# Fitting a minibinder to a zinc ribbon domain-containing protein

A surface that mixes oily side chains with charged ones poses a double problem: a binder has to cover the nonpolar patches without stranding the neighbouring charges away from water. The site on this target, a zinc ribbon domain-containing protein from Anaerolineales, is such a surface, with leucines, prolines and a tryptophan lying among many acidic residues.

Target sequence: MLACTCSDWQKQNKSLKTTGFRFCPWCGQLLSKGQPDEALLEKFRQRIKDDFQATDSWGTPDLPNMLVAARSVTDYRQTTGDLAGTLDLMLTFLEMGTWFTNEYGDIDEPYYEGLELMLDDFCALLLANPPLYETHNLSWRLTKLLRAGGDLGWGYGDYLSEQIGKVQRKFGDV

Starting binder of 65 residues: MSKYEEMIFKFTGGEPIERWIKLVELAAKKMSEKNPDYEYLVSEKYDEKTGEVTVTIRKLKKEEQ

Structure prediction before any mutation:
């Protein structure tokens, strides 16, 4: 069922005469499922992993694959409005992207720039929604990501350390 | 008319949409370099009503030389 998390929706949606709304009539936020479908979220996790590894006629296992994976994150958010799940998928993207640098030796600067952009989006979304920090093992996964990617080149390792450190300080983890 | 395939990216709101678009263009250039029998053409469309930017990579086989 599509829903909104705002207090007006939670209190008043039972009195709505119709159910076809795309947006909350009180706060204007896109309606989404109140609880994420874990099977759907897992499907998108696997889709992102597959996107990074694609070898079809569009696949060159670096920047183009990463962009398809980024689109998969956006697709999930637009379909569900599940912000906690979106953070999970953004971090899955970063985990896969960082892992990929260890499997392919010819990773160049634009690839790392794409990872930085996703990291920016992740941090911005998380900082705007602090309670979501407690979901999907984000704290532990950020620590692992930093250890996996902190020494990577093209400025990515330094940027990753800076942005993750900022988040961890905000939430009292460091 | 050559048969073509498309890869479509949609960006809405927020920054840095321009940086993502730049990466799409670089990806098309990289694909062209790796696949010399194909052209990878990038186009952008802005929808004023939704604020959505659509960036499309169109994969075309090159014509016989």
């Amino acid at each position: 069922m599509l829903a909104c998390t705002c207090s007006d929706w939670q209190k008043q949606n039972k009195s709505l005469k119709t159910t076809g709304f795309r947006f909350c009539p009180w706060c204007g936020q896109l309606l989404s499922k109140g609880q994420p479908d874990e099977a759907l979220l897992e499907k998108f996790r696997q889709r992102i992993k597959d996107d990074f590894q694609a070898t079809d006629s569009w696949g060159t296992p670096d920047l183009p694959n990463m962009l398809v994976a980024a689109r998969s994150v956006t697709d999930y958010r637009q379909t569900t409005g599940d912000l906690a799940g979106t953070l999970d998928l953004m971090l899955t993207f970063l985990e896969m992207g960082t892992w990929f640098t260890n499997e392919y030796g010819d990773i160049d600067e634009p690839y790392y720039e794409g990872l930085e952009l996703m990291l920016d989006d992740f941090c911005a979304l998380l900082l705007a929604n602090p309670p979501l920090y407690e979901t999907h093992n984000l704290s532990w996964r950020l620590t692992k990501l930093l250890r996996a990617g902190g020494d990577l080149g093209w400025g990515y390792g330094d940027y990753l350390s800076e942005q993750i450190g900022k988040v961890q300080r905000k939430f009292g983890d460091v | 008319m050559s048969k073509y395939e498309e890869m479509i990216f949609k960006f809405t709101g927020g920054e840095p949409i321009e940086r993502w678009i730049k990466l799409v263009e670089l990806a098309a250039k990289k694909m062209s370099e790796k696949n010399p029998d194909y052209e990878y053409l990038v186009s952008e469309k802005y929808d004023e009503k939704t604020g959505e930017v659509t960036v499309t990579i169109r994969k075309l086989k090159k014509e016989e030389q």

Each candidate made one swap in the current lead, meaning the best design so far, and was compared with it. All structures and binding effects described here were computed, and none was measured.

## 1. L23F

This swap in the binder's helix was predicted to weaken binding. Leu23 had rested against the target's Pro110 and Glu113, whereas the phenylalanine candidate could not be placed reliably. The rigid ring may have been too bulky for that space.

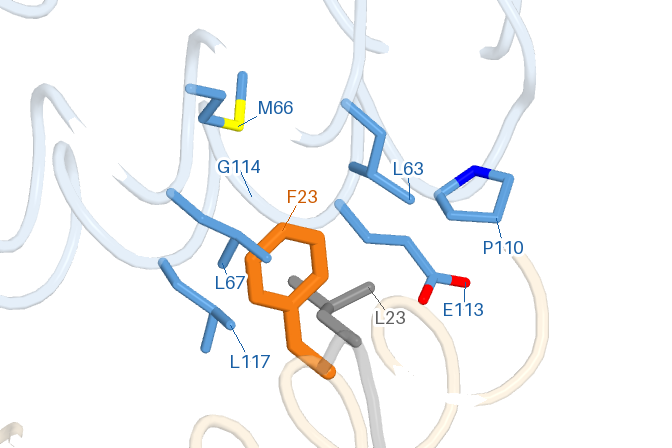
L23F near target Leu67, Pro110 and Glu113, with the old side chain gray, the new one orange and target residues blue. Only one of the repeated predictions is pictured each time, with dashes for its possible hydrogen bonds; only those that persist from model to model count as bonds in the text.

## 2. P16N

Placing asparagine at this binder loop position was expected to help. Pro16 had only grazed the target's Leu117, while Asn16 settled against it and hydrogen-bonded to target Asp120. An amide can donate hydrogen bonds, which proline cannot, and this plausibly explained the gain. The swap was kept.

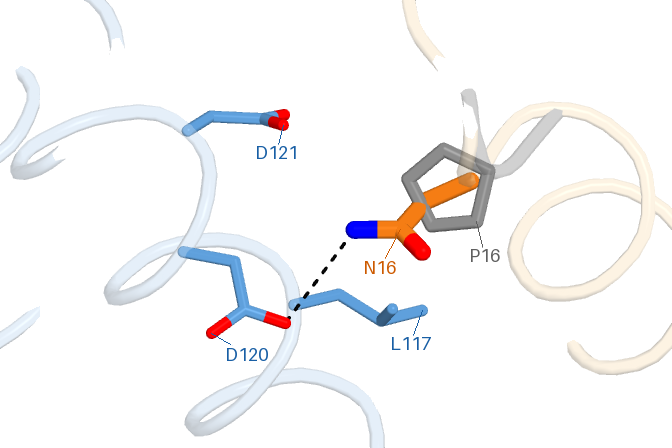
P16N beside target Leu117, Asp120 and Asp121.

## 3. A27L

Enlarging this alanine in the binder's helix was predicted to boost binding. Ala27 had touched target Leu63 and Pro64; Leu27 reached Pro64 and Leu67, probably burying more nonpolar surface. Binder Lys10 also gained contacts with target Arg71 and Thr74, although losses elsewhere included the salt bridge from binder Lys30 to target Asp62. This candidate became the current lead.

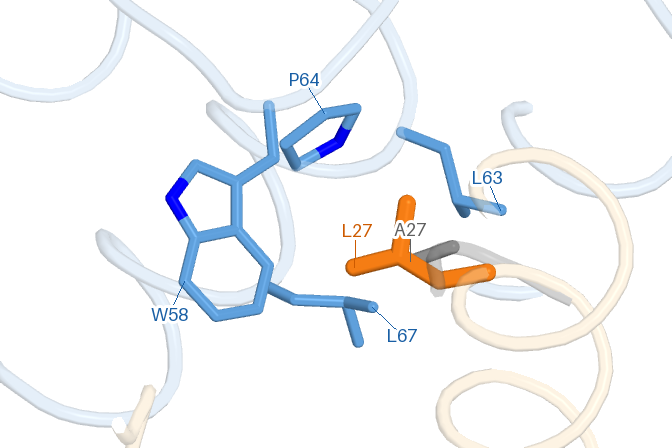
A27L with target Trp58, Leu63, Pro64 and Leu67.

## 4. K10E

Reversing this charge on the binder's first strand was predicted to impair binding severely. Lys10 had lain along target Arg71 and Thr74 and formed a salt bridge with Asp75. Glutamate put a negative charge beside that same aspartate, most likely turning attraction into repulsion. Lysine stayed.

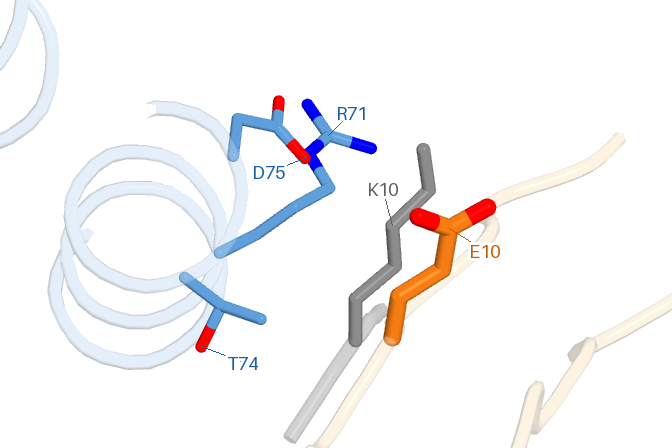
K10E near target Arg71, Thr74 and Asp75.

## 5. V24W

Tryptophan at this position in the binder's helix was expected to hurt badly. Both side chains met target Leu67, but binder Phe9 now lost that leucine, and binder Lys10 lost its contact with target Arg71 and its backbone hydrogen bond to Thr74. The large ring may have pushed the strand out of place.

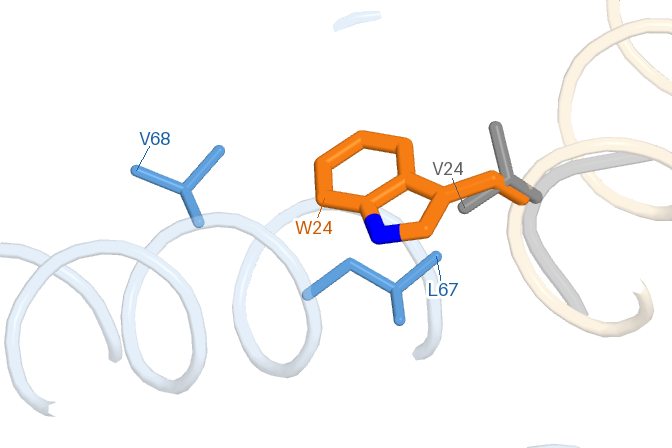
V24W next to target Leu67 and Val68.

## 6. F11T

This swap on the binder's first strand was predicted to diminish binding sharply. Phe11 had leaned on target Leu67, and with threonine no dependable binding arrangement emerged. A small, polar side chain probably could not replace the ring's hydrophobic packing.

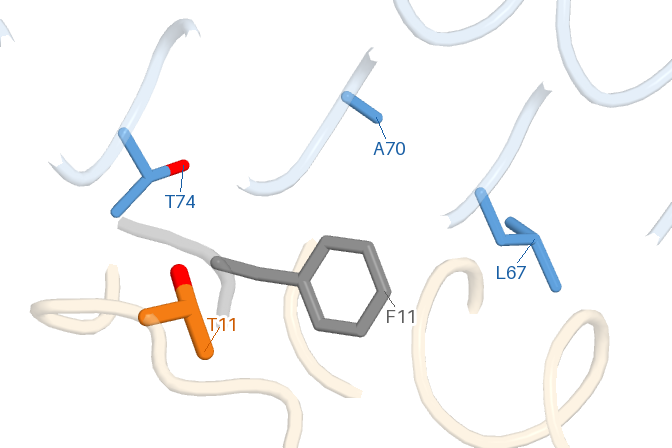
F11T with target Leu67, Ala70 and Thr74.

## 7. F11W

A larger ring at the same position was predicted to weaken binding. Trp11 gave up target Leu67 and merely brushed Thr74 and Gln78, while binder Lys10 came away from target Arg71 and Thr74. Being aromatic was apparently not enough without the size and shape of phenylalanine.

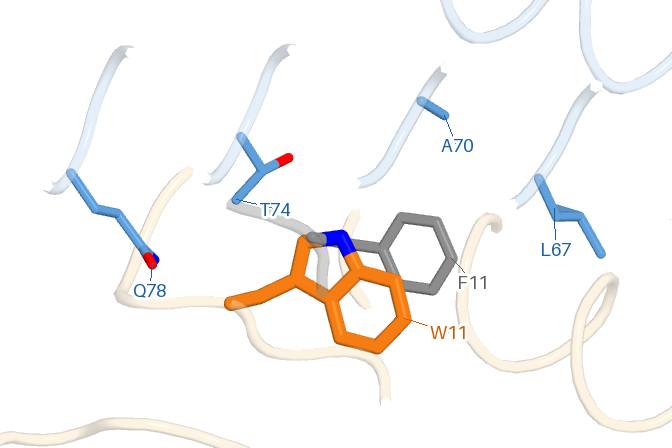
F11W among target Leu67, Ala70, Thr74 and Gln78.

## 8. F11H

Histidine in place of binder Phe11 was expected to hurt greatly. Where phenylalanine had met target Leu67, the smaller, more polar ring left the whole complex uncertain. Taken together, the swaps here suggested a need for a nonpolar group of about phenyl size, and Phe11 remained.

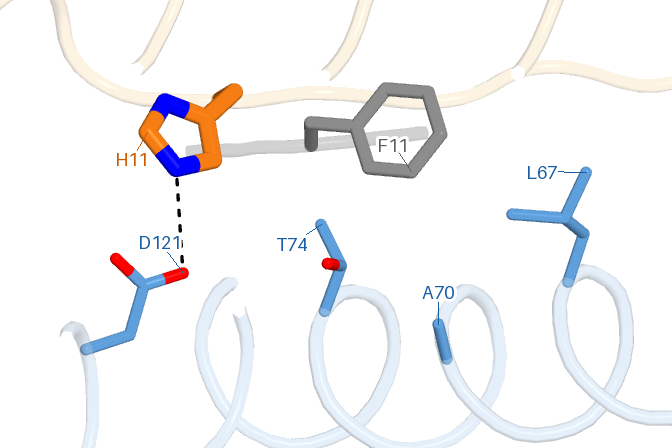
F11H near target Leu67, Ala70, Thr74 and Asp121.

## 9. E6I

Isoleucine at this point on the binder's first strand was predicted to impair binding heavily. Neither residue had a lasting contact with the target, yet the binder shifted. Its Met7 left target Trp58, and its Lys10 lost target Arg71 and the backbone hydrogen bond to Thr74. New hydrogen bonds elsewhere apparently did not compensate, and the contacts did not reveal why the binder moved.

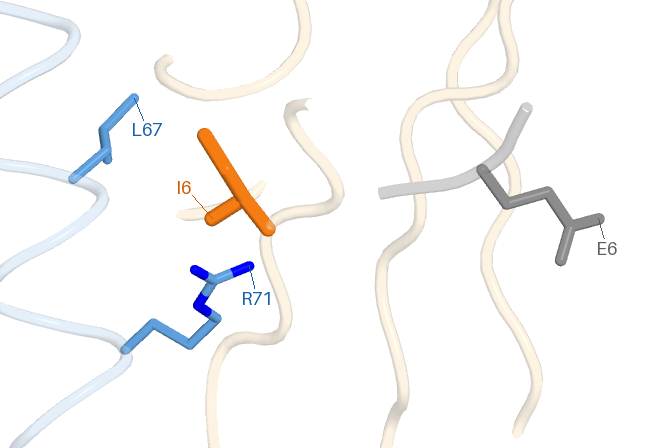
E6I with target Leu67 and Arg71, the old binder laid onto the new pose.

## 10. E52L

This swap on the binder's third strand was predicted to strengthen binding. Glu52 had touched target Gln78 while holding its negative charge near Asp75. Leucine preserved the Gln78 contact and presumably relieved the repulsion, the converse of what K10E had done. Leu52 joined the current lead.

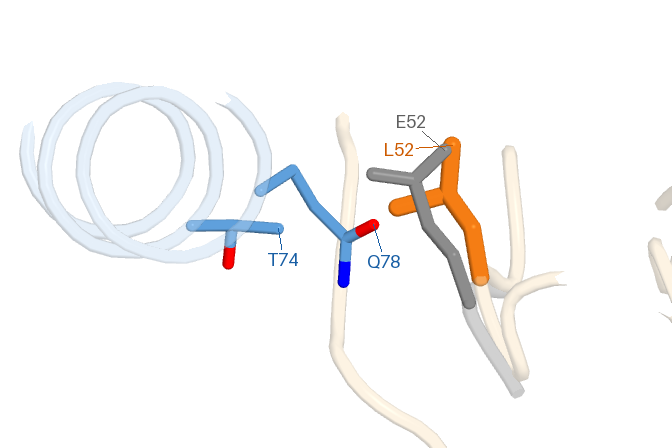
E52L beside target Thr74 and Gln78.

## 11. D37K

Reversing this charge in a binder loop was expected to leave binding about the same. Neither aspartate nor lysine engaged the target consistently, so the added positive charge probably had no partner within reach. The swap was not adopted.

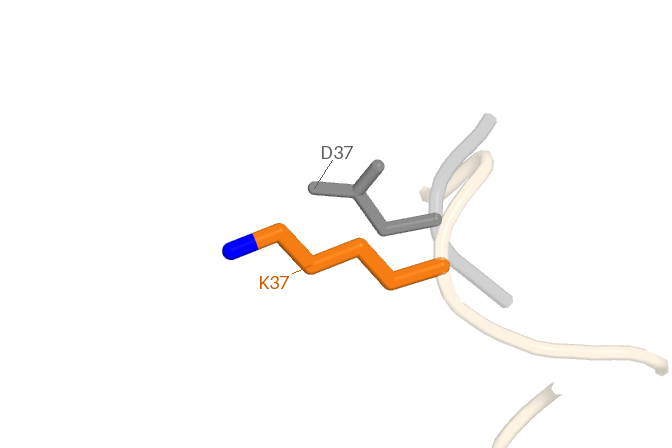
D37K, with no target residue close enough to be drawn.

## 12. M7W

Tryptophan at this position on the binder's first strand was predicted to diminish binding. Met7 and Trp7 both lay against target Trp58, so the contacts alone did not explain the loss. A flexible methionine may have moulded to the target's ring better than another rigid ring could.

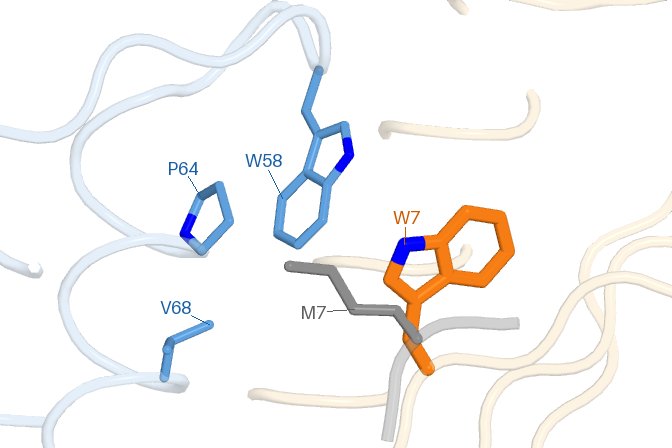
M7W near target Trp58, Pro64 and Val68.

## 13. L26M

This swap in the binder's helix made little predicted difference to binding. Methionine covered target Pro110 as leucine had, and a new contact between binder Leu23 and target Leu117 brought no clear benefit. Either medium-sized nonpolar side chain seemed adequate, and the current lead kept leucine.

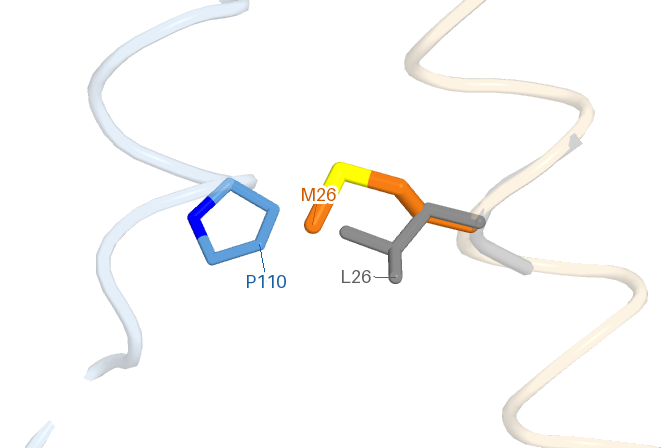
L26M next to target Pro110.

## 14. Y40F

Removing the hydroxyl from Tyr40, on the binder's second strand, was expected to be roughly neutral. Both rings sat against target Trp58, suggesting that the ring supplied the useful contact and the hydroxyl added little. Tyrosine was retained.

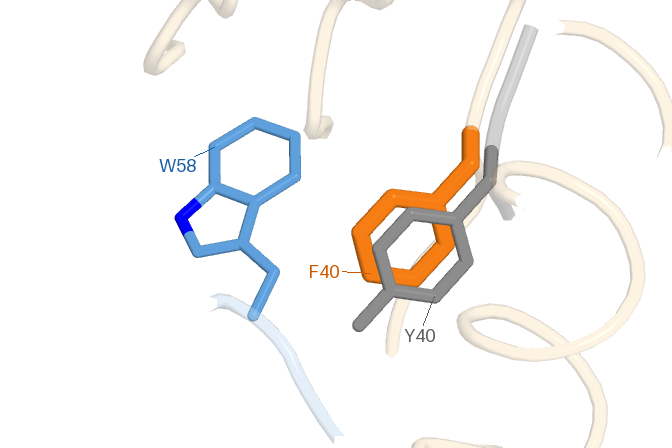
Y40F beside target Trp58.

## 15. M7I

Isoleucine in place of binder Met7 was predicted to weaken binding drastically. Contact with target Trp58 again persisted, leaving the cause unclear. Isoleucine branches near the backbone and tryptophan is broad, so both results were consistent with a preference for a slender, flexible chain. Met7 stayed.

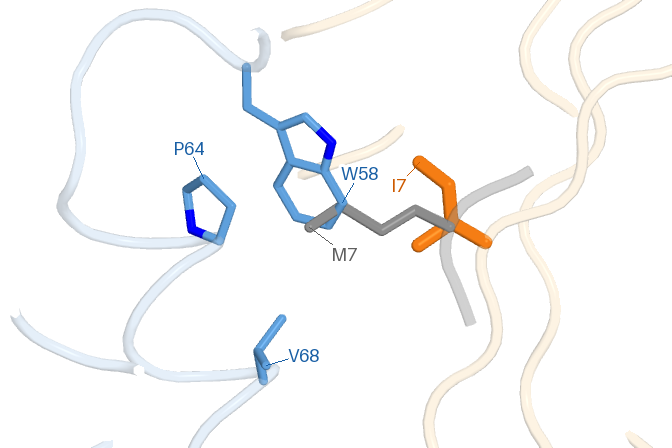
M7I with target Trp58, Pro64 and Val68.

## 16. G14T

Giving this binder loop position a side chain was predicted to improve binding. Gly14 had made no sustained contact, whereas Thr14 hydrogen-bonded to target Asp121, and nearby binder Thr12 came to rest on target Thr74. A hydroxyl is a good donor to a carboxylate, and the new bond may have anchored the loop. The swap was carried forward.

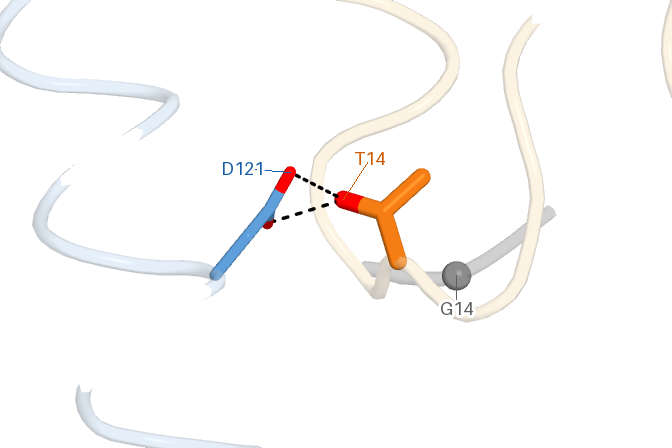
G14T near target Asp121.

## 17. R19V

Valine at this position in the binder's helix was expected to hurt severely. Arg19 had formed salt bridges with target Glu113 and Asp120 while lying across Leu117; without it, the binder found no convincing placement. Short, uncharged valine probably could replace neither the ion pairing nor the reach, so arginine remained.

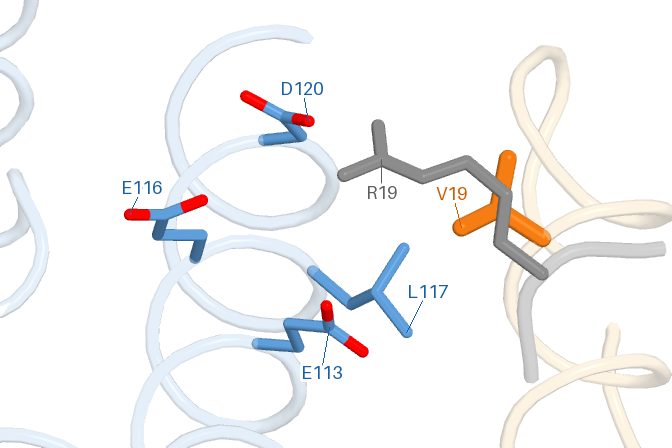
R19V among target Glu113, Glu116, Leu117 and Asp120.

## The final design

The best design was candidate 16, which combined P16N, A27L, E52L and G14T. It was predicted to bind far better than the starting binder, and its interface was modelled with confidence.

Final sequence: MSKYEEMIFKFTGTENIERWIKLVELLAKKMSEKNPDYEYLVSEKYDEKTGLVTVTIRKLKKEEQ

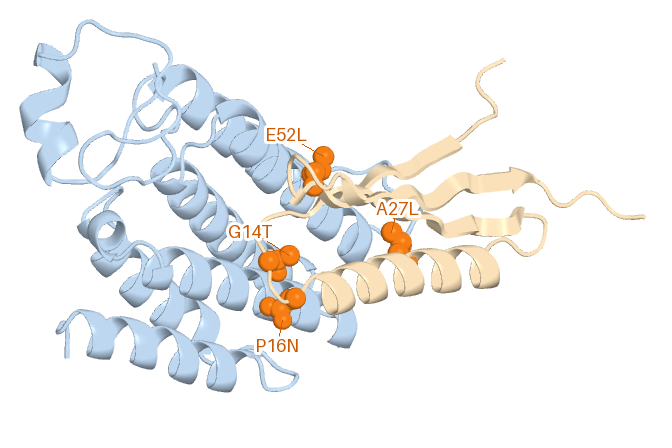
The whole final complex, with the target pale blue, the binder pale orange and side chains that differ from the start as orange spheres.

## What this target wants from a binder

The predictions favored a closely fitted nonpolar centre. Binder Phe9, Trp20, Val24 and Leu27 gathered around target Leu67, with Trp20 also reaching target Leu117 and Met118 and hydrogen-bonding to Asp121. Binder Leu23 and Leu26 covered target Pro110, while binder Met7, Met31, Tyr40 and Ile57 surrounded target Trp58. On the binder, leucine was preferred to alanine at 27, position 26 accepted leucine or methionine, and position 40 accepted tyrosine or phenylalanine.

Around that centre, the predictions favored partners suited to the target's acids: binder Lys10 for target Asp75, binder Arg19 for target Glu113 and Asp120, and an uncharged residue at binder position 52. Small hydrogen-bond donors suited binder loop positions 14 and 16, although the bond from Asn16 to target Asp120 was absent from the final model.

The changes to avoid, by these predictions, were negative charge near target Asp75, loss of binder Arg19, large rings at binder positions 7, 23 and 24, and isoleucine at 7. The binder's Glu6 and Phe11 were also preferred to every replacement tried, even though neither was among the final interface contacts, so a residue's lack of contacts did not make it safe to swap.